Researcher: This site on a bacterial Roadblock/LC7 domain protein mixes greasy side chains with charged ones, so an antibody Fv must cover the first without stranding the second.

The target sequence is MPQPNIGYIRNILNQMAASNPDILGCALVSEDGLPIFSVIPGEIEEDSMSAMSATLYALGERVISDLTSGNLEQVYVKGDQGYVVISSVGQIGTLAVIAKPTAKLGYVLMVLRQVISDLTSSH

The starting Fv is VH: QVQLQQPGAELVKPGASVKLSCKASGYSIKAFAMNWVKQRPGQGLEWIGNIFELLKLINYNERFKSKATLTVDTSSSTAYMQLSSLTSDDSAVYYCARHSLSKDYFDYWGQGTLVTVSA VL: EIVMTQAAPSVPVTPGESVSISCRSSKSLVLSNGKAYLYWFLQRPGQSPQLLIYRASNRYSGVPDRFSGSGSGTAFTLRISRVEAEDVGVYYCLQGVEDPYTFGAGTKLELK

This is the structural model for those sequences.
Amino acid sequence: MPQPNIGYIRNILNQMAASNPDILGCALVSEDGLPIFSVIPGEIEEDSMSAMSATLYALGERVISDLTSGNLEQVYVKGDQGYVVISSVGQIGTLAVIAKPTAKLGYVLMVLRQVISDLTSSH
Amino acid sequence: QVQLQQPGAELVKPGASVKLSCKASGYSIKAFAMNWVKQRPGQGLEWIGNIFELLKLINYNERFKSKATLTVDTSSSTAYMQLSSLTSDDSAVYYCARHSLSKDYFDYWGQGTLVTVSA
Amino acid sequence: EIVMTQAAPSVPVTPGESVSISCRSSKSLVLSNGKAYLYWFLQRPGQSPQLLIYRASNRYSGVPDRFSGSGSGTAFTLRISRVEAEDVGVYYCLQGVEDPYTFGAGTKLELK
Repeated sequence: MPQPNIGYIRNILNQMAASNPDILGCALVSEDGLPIFSVIPGEIEEDSMSAMSATLYALGERVISDLTSGNLEQVYVKGDQGYVVISSVGQIGTLAVIAKPTAKLGYVLMVLRQVISDLTSSH
Repeated sequence: QVQLQQPGAELVKPGASVKLSCKASGYSIKAFAMNWVKQRPGQGLEWIGNIFELLKLINYNERFKSKATLTVDTSSSTAYMQLSSLTSDDSAVYYCARHSLSKDYFDYWGQGTLVTVSA
Repeated sequence: EIVMTQAAPSVPVTPGESVSISCRSSKSLVLSNGKAYLYWFLQRPGQSPQLLIYRASNRYSGVPDRFSGSGSGTAFTLRISRVEAEDVGVYYCLQGVEDPYTFGAGTKLELK
């Protein structure tokens, strides 16, 4: 079995966006807020989006820990023109997905879970 | 400003090993892939392999798999390539090059280290 | 392993003329996202390679607009309009689709 490489990771992330028309873009971000990979529509600043995603996730961790004593599973931010889901990718960082407002959250979460599994199974 | 610093030259004996360094500044070395490329005098470019520390990916061109070992020390922001069992065929310039997964740039290259394997 | 072929080992040119350098791959470089992962580099004498074109047709930041890339699939071209003396060197194509990443053998641009 060939060892996972940079091309494999690139293909997984590009395929997520290309194969799911309800997904408008994604960003893989390190714990430090550094962009590793992104496919972001329009004129959105990659560095700014990456930093905001990391900050949102860190705040979500604190909120869930303080209020429920639990562990954060994902951050969900919904607006009237779309929503963003942010999940942990093990020790790599976080994966944020931007979705159309009409996209079914359950489907987006299923896609996200599969992609995260593919990214972390490369170990 | 992004820079990759490599020592200019290494003189080594046949059968020995050498560990080439590539010190990165101006960016986080763990968040980008580091590629290594060989160029014999007057010859073309040959990809040796790469390492992406944050993703825990290390991949080699099969022709170099028993010759080269790639590592990254994030605390010193330095990538290393160890070449073992040196022969005259290993005499070349060795470059490190940064590869952005997101943009697919190979945009910053070190100045290269000339390895000379002398009898 | 994808073989990259630059059929011309050298191309003589007069300053001010335009020139095209070809690169062919043994396998399509176009991925499912529709993008071709083909790179062009210039290595000037005594220097390290420098990126000119990424993903077949995109000029890297700071590269003069007289450099342009075209092609898709397995056939790619680097065009240099109004060649200048500083353009002398060896031009390499690189595929970044699959391991091992592979370079063409290079095309040396020489002044007549």

Numbering runs sequentially along each chain. What holds the two together?

Modeller: All structures and binding effects here are computed, not measured. Heavy-chain CDR-H2 and CDR-H3 cover the target's Ile6, Ile9, Ile36, Phe37 and Ile92. Heavy-chain Lys30 and Asp104 form salt bridges with target Asp32 and Arg10. Each round is compared with the template, the best design so far.

Researcher: Would heavy-chain Asn50→Ile, in CDR-H2, raise or lower binding?

Modeller: Lower it sharply, most likely. Asn50 only grazes target Ile6, and with isoleucine no reliable complex is predicted. So slight a contact doesn't explain the loss.

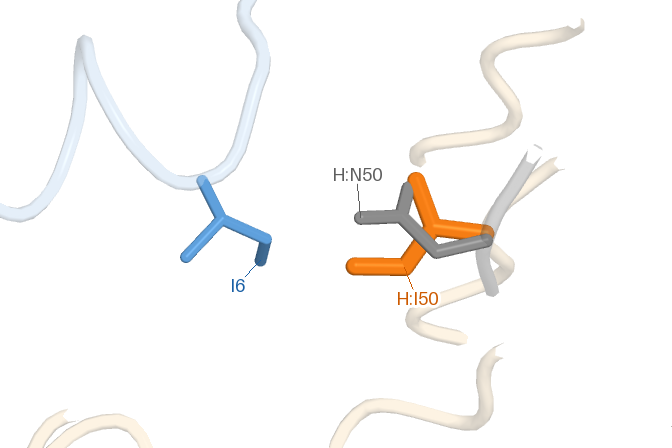
Heavy-chain Asn50→Ile beside target Ile6, with the old side chain gray, the new one orange and the target blue. These views use one predicted model apiece and draw its polar contacts as dashes; some don't hold up in repeat predictions, and the text doesn't count them.

Researcher: After heavy-chain Ser102→Thr, in CDR-H3, how well does it bind?

Modeller: Probably far less well. Ser102 makes a backbone-to-backbone hydrogen bond with target Ile36, rests against Phe37 and hydrogen-bonds to Glu46. Threonine keeps the hydroxyl, yet gives no dependable pose. Branching so near the backbone may disturb the loop.

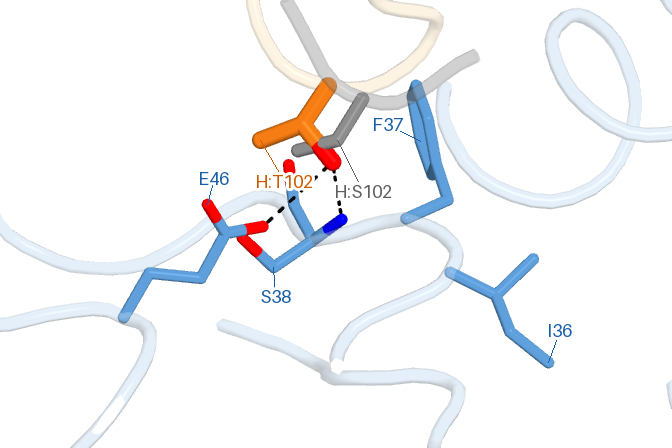
Heavy-chain Ser102→Thr with target Ile36, Phe37 and Glu46.

Researcher: Is heavy-chain Phe52→Leu, in CDR-H2, a favourable swap?

Modeller: No, it is predicted to be very unfavourable. Phe52 lies against target Ile6, while the leucine version has no convincing placement. Being hydrophobic seems insufficient here; the ring's broad face may matter.

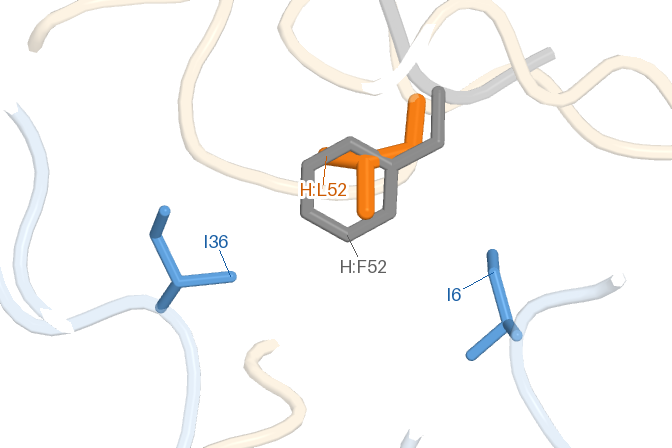
Heavy-chain Phe52→Leu with target Ile6 and Ile36.

Researcher: Is complex formation favoured by heavy-chain Leu57→Tyr/Lys103→Asn?

Modeller: Strongly disfavoured, by prediction. Leu57 in CDR-H2 covers target Pro4, Asn5 and Ile6, and Lys103 in CDR-H3 just reaches Glu46. Afterwards the pose is uncertain. Added bulk or lost charge could be responsible, but the swaps can't be separated.

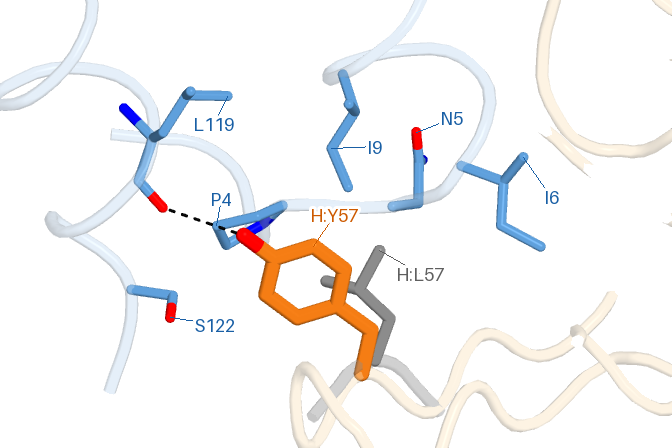
Heavy-chain Leu57→Tyr with target Pro4, Asn5, Ile6 and Ile9.

Researcher: What happens to binding with heavy-chain Leu101→Gln, in CDR-H3?

Modeller: Predicted binding falls steeply. Leu101 sits against target Arg10 and Phe37, and glutamine yields no trustworthy complex. A polar amide presumably pays to shed water in these greasy surroundings. The starting design remains the template.

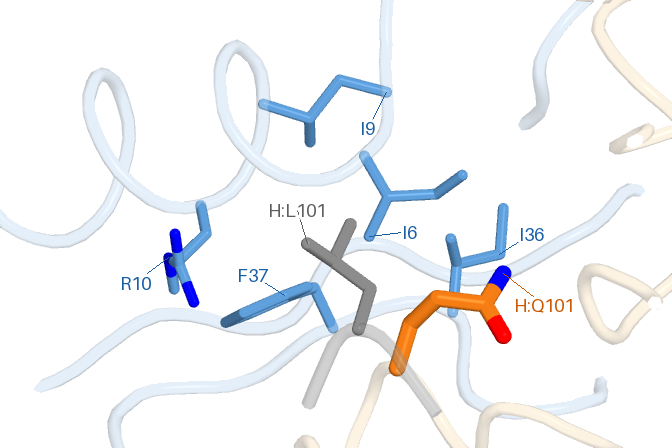
Heavy-chain Leu101→Gln among target Ile6, Ile9, Arg10, Ile36 and Phe37.

Researcher: Would heavy-chain Leu55→Phe, in CDR-H2, raise or lower binding?

Modeller: Raise it, most likely. Leucine touches target Ile9 and Ile92; phenylalanine keeps both and adds Leu28 and Ile36, apparently filling the hydrophobic hollow better. Heavy-chain His99 also gains contact with target Ile6 as heavy-chain Leu57 loses it. This becomes the template.

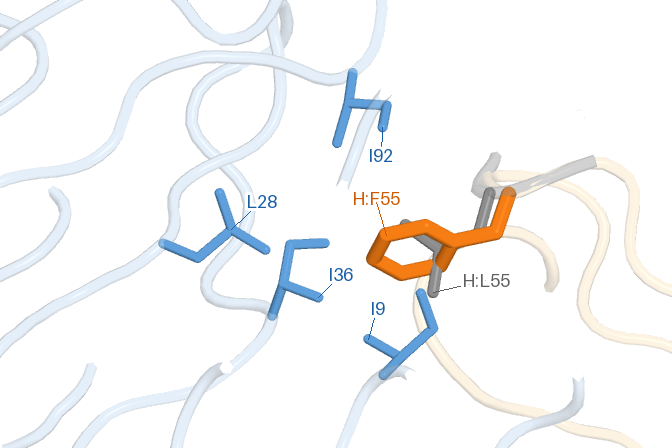
Heavy-chain Leu55→Phe among target Ile9, Leu28, Ile36 and Ile92.

Researcher: After light-chain Val30→Leu, in CDR-L1, how well does it bind?

Modeller: Probably about as well as before. Neither side chain touches the target consistently, so the extra carbon has nothing there to bury. The template keeps valine.

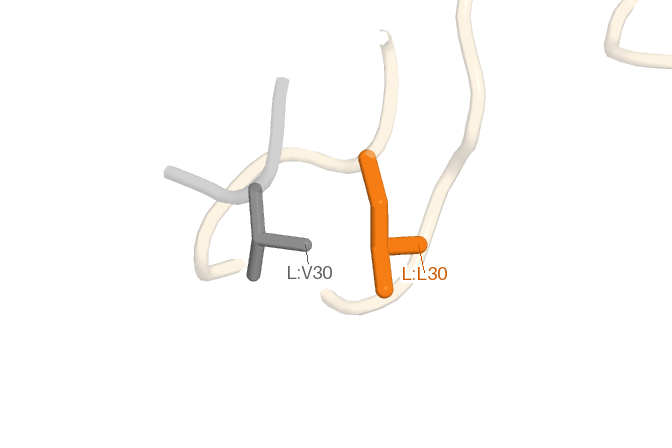
Light-chain Val30→Leu, with no target residue near enough to draw.

Researcher: Is heavy-chain Ser28→Asn/Ala31→Asp, in CDR-H1, favourable?

Modeller: Yes, the prediction is favourable, and both swaps join the template. Ser28 only brushes target Leu34, whereas Asn28 hydrogen-bonds to Asp32. Asp31 turns alanine's faint contacts with target Leu34 and Ile36 into real packing, though its negative charge lies near Asp32. Heavy-chain Ser102 gains packing against target Ile36, while heavy-chain Ala33 loses Ile6 and light-chain Gly96 loses its backbone bond to Arg10. The gains seem to outweigh these costs, but neither swap earns the credit alone.

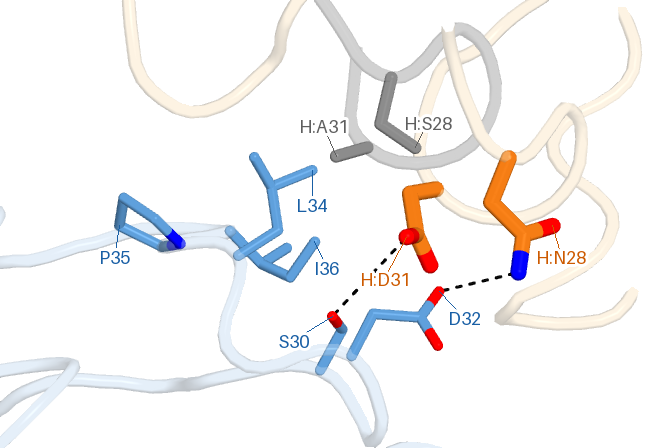
Heavy-chain Ser28→Asn/Ala31→Asp with target Asp32, Leu34 and Ile36.

Researcher: Is complex formation favoured by light-chain Asp99→Thr, in CDR-L3?

Modeller: It is predicted to be heavily disfavoured. Aspartate hydrogen-bonds to target Asn5 and nestles against it; threonine hardly reaches it. Heavy-chain Ala33 and Leu101 gain contacts with target Ile6, and Leu101 with Ile9, but these apparently can't replace that polar anchor.

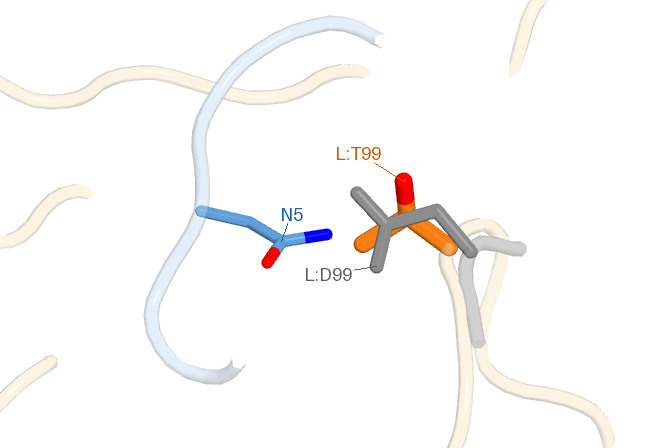
Light-chain Asp99→Thr beside target Asn5.

Researcher: What happens with heavy-chain Leu101→Phe?

Modeller: Predicted binding increases. Leucine's contacts are with target Arg10 and Phe37, while the ring also takes in Ile6, Ile9, Leu13 and Ile36. Together with the glutamine result, that suggests this position suits a large nonpolar group. Nearby, heavy-chain Leu57 trades target Ile9 for Ile6, and Ile36 loses its contact with heavy-chain Asp31 and its backbone bond with heavy-chain Ser102. Phe101 is carried forward.

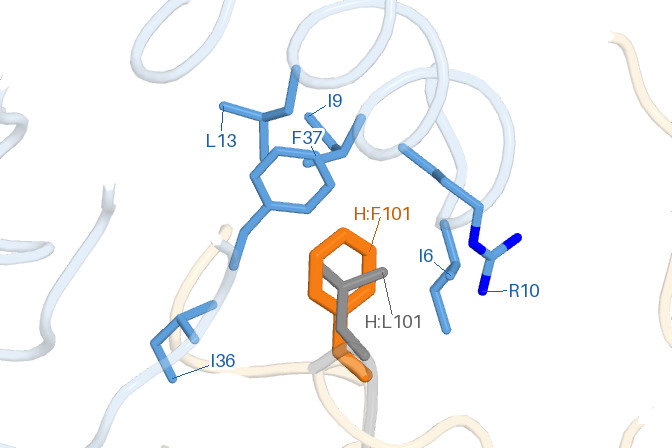
Heavy-chain Leu101→Phe among target Ile6, Ile9, Arg10, Leu13, Ile36 and Phe37.

Researcher: Would heavy-chain Phe101→Leu/Asp104→Glu, both in CDR-H3, raise or lower binding?

Modeller: Lower it greatly, most likely. Leucine keeps only target Phe37 of the ring's partners. Glutamate has aspartate's charge, but merely skims target Arg10 and Phe37 and forms no salt bridge, perhaps because it is too long. Heavy-chain Lys30 also loses its bridge to target Asp32, although the backbone bond to Ile36 returns. Both swaps plausibly contribute.

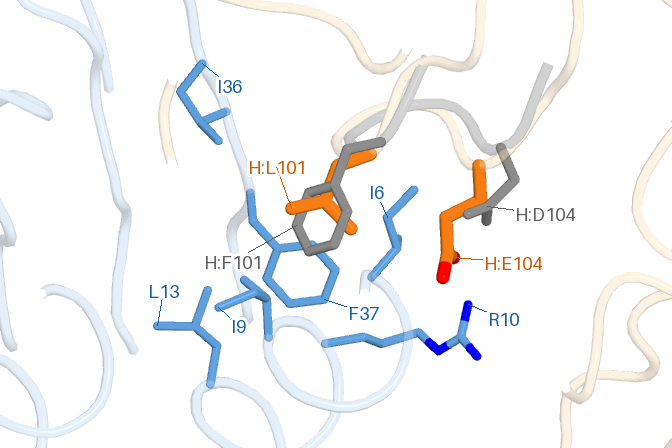
Heavy-chain Phe101→Leu/Asp104→Glu with target Ile6, Arg10, Leu13 and Phe37.

Researcher: After light-chain Tyr101→Thr, in CDR-L3, how well does it bind?

Modeller: Probably less well. Tyrosine only grazes target Ile6, and threonine makes no lasting contact. Target Arg10 gains contacts with heavy-chain Phe101 and Asp104 but loses light-chain Tyr37, and heavy-chain Lys103 loses its salt bridge to target Glu46. The tyrosine may therefore support the neighbouring loops, and it stays.

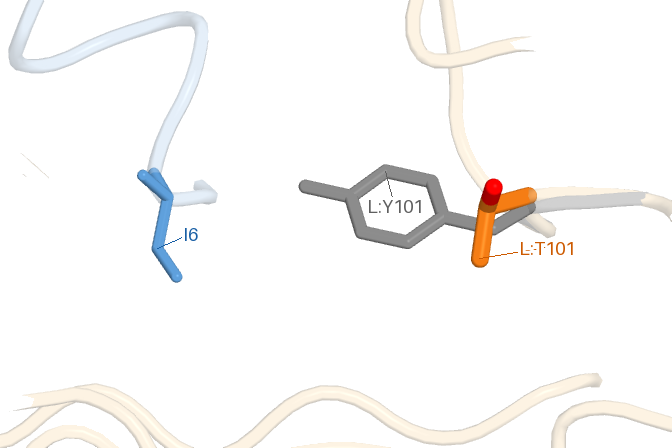
Light-chain Tyr101→Thr near target Ile6.

Researcher: Is heavy-chain Phe55→Met favourable?

Modeller: No, it is expected to be highly unfavourable. The ring's packing against target Ile9, Leu28, Ile36 and Ile92 gives way to an unresolved pose. Leucine does support a complex here, so aromaticity isn't essential; methionine may be too slender and flexible.

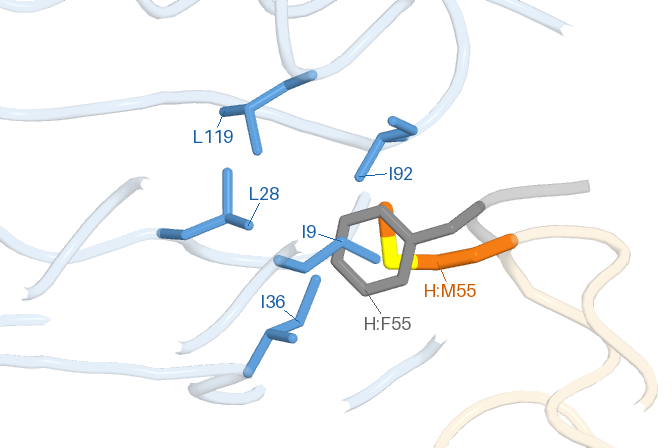
Heavy-chain Phe55→Met among target Ile9, Leu28, Ile36 and Ile92.

Researcher: Is complex formation favoured by heavy-chain Phe101→Leu/Ser102→Leu?

Modeller: Neither favoured nor disfavoured, as modelled. Position 101 shrinks back to target Arg10 and Phe37. But where Ser102 touches just Ile36, Leu102 covers target Pro35, Ile36 and Phe37 and restores the backbone bond. Since Leu101 alone fares worse than Phe101, Leu102 probably compensates. Unlike threonine, it branches away from the backbone, though the two are tested on different templates. The template is unchanged.

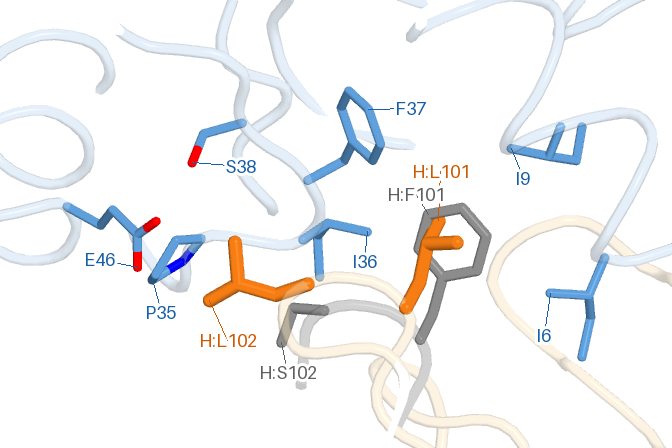
Heavy-chain Phe101→Leu/Ser102→Leu with target Ile6, Pro35, Ile36 and Phe37.

Researcher: Which design is best overall?

Modeller: The one with heavy-chain Ser28→Asn/Ala31→Asp/Leu55→Phe/Leu101→Phe. It is predicted to bind far better than the start, with a confidently modelled interface.

Its sequence is VH: QVQLQQPGAELVKPGASVKLSCKASGYNIKDFAMNWVKQRPGQGLEWIGNIFELFKLINYNERFKSKATLTVDTSSSTAYMQLSSLTSDDSAVYYCARHSFSKDYFDYWGQGTLVTVSA VL: EIVMTQAAPSVPVTPGESVSISCRSSKSLVLSNGKAYLYWFLQRPGQSPQLLIYRASNRYSGVPDRFSGSGSGTAFTLRISRVEAEDVGVYYCLQGVEDPYTFGAGTKLELK

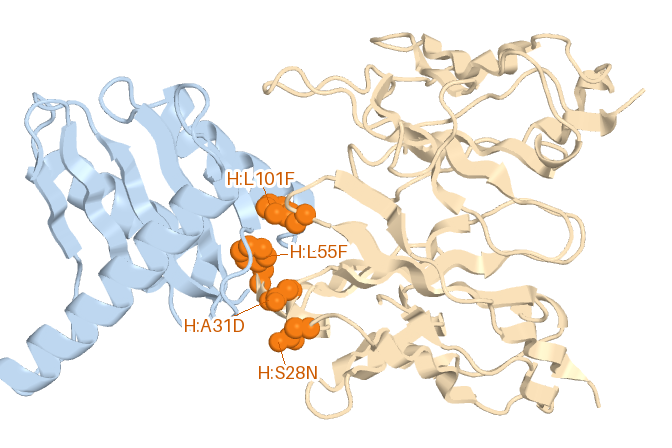
The final complex, with the target pale blue, the binder pale orange and side chains that differ from the start as orange spheres.

Researcher: So what does this target want from a binder?

Modeller: The predictions favour large hydrophobic side chains at the centre: heavy-chain Phe55 against target Ile9, Leu28, Ile36 and Ile92, heavy-chain Phe101 reaching from Ile6 to Phe37, and heavy-chain Phe52 over Ile6. Leucines at both heavy-chain 101 and 102 look like a comparable alternative.

Around the rim they favour polar partners of the right reach: heavy-chain Asp104 for target Arg10, heavy-chain Lys103 for Glu46, heavy-chain Asn28 and Lys30 for Asp32, and light-chain Asp99 for Asn5.

They argue against heavy-chain Gln101, Met55, Leu52 and Thr102, and against assuming that a residue with little target contact, such as heavy-chain Asn50 or light-chain Tyr101, is free to change.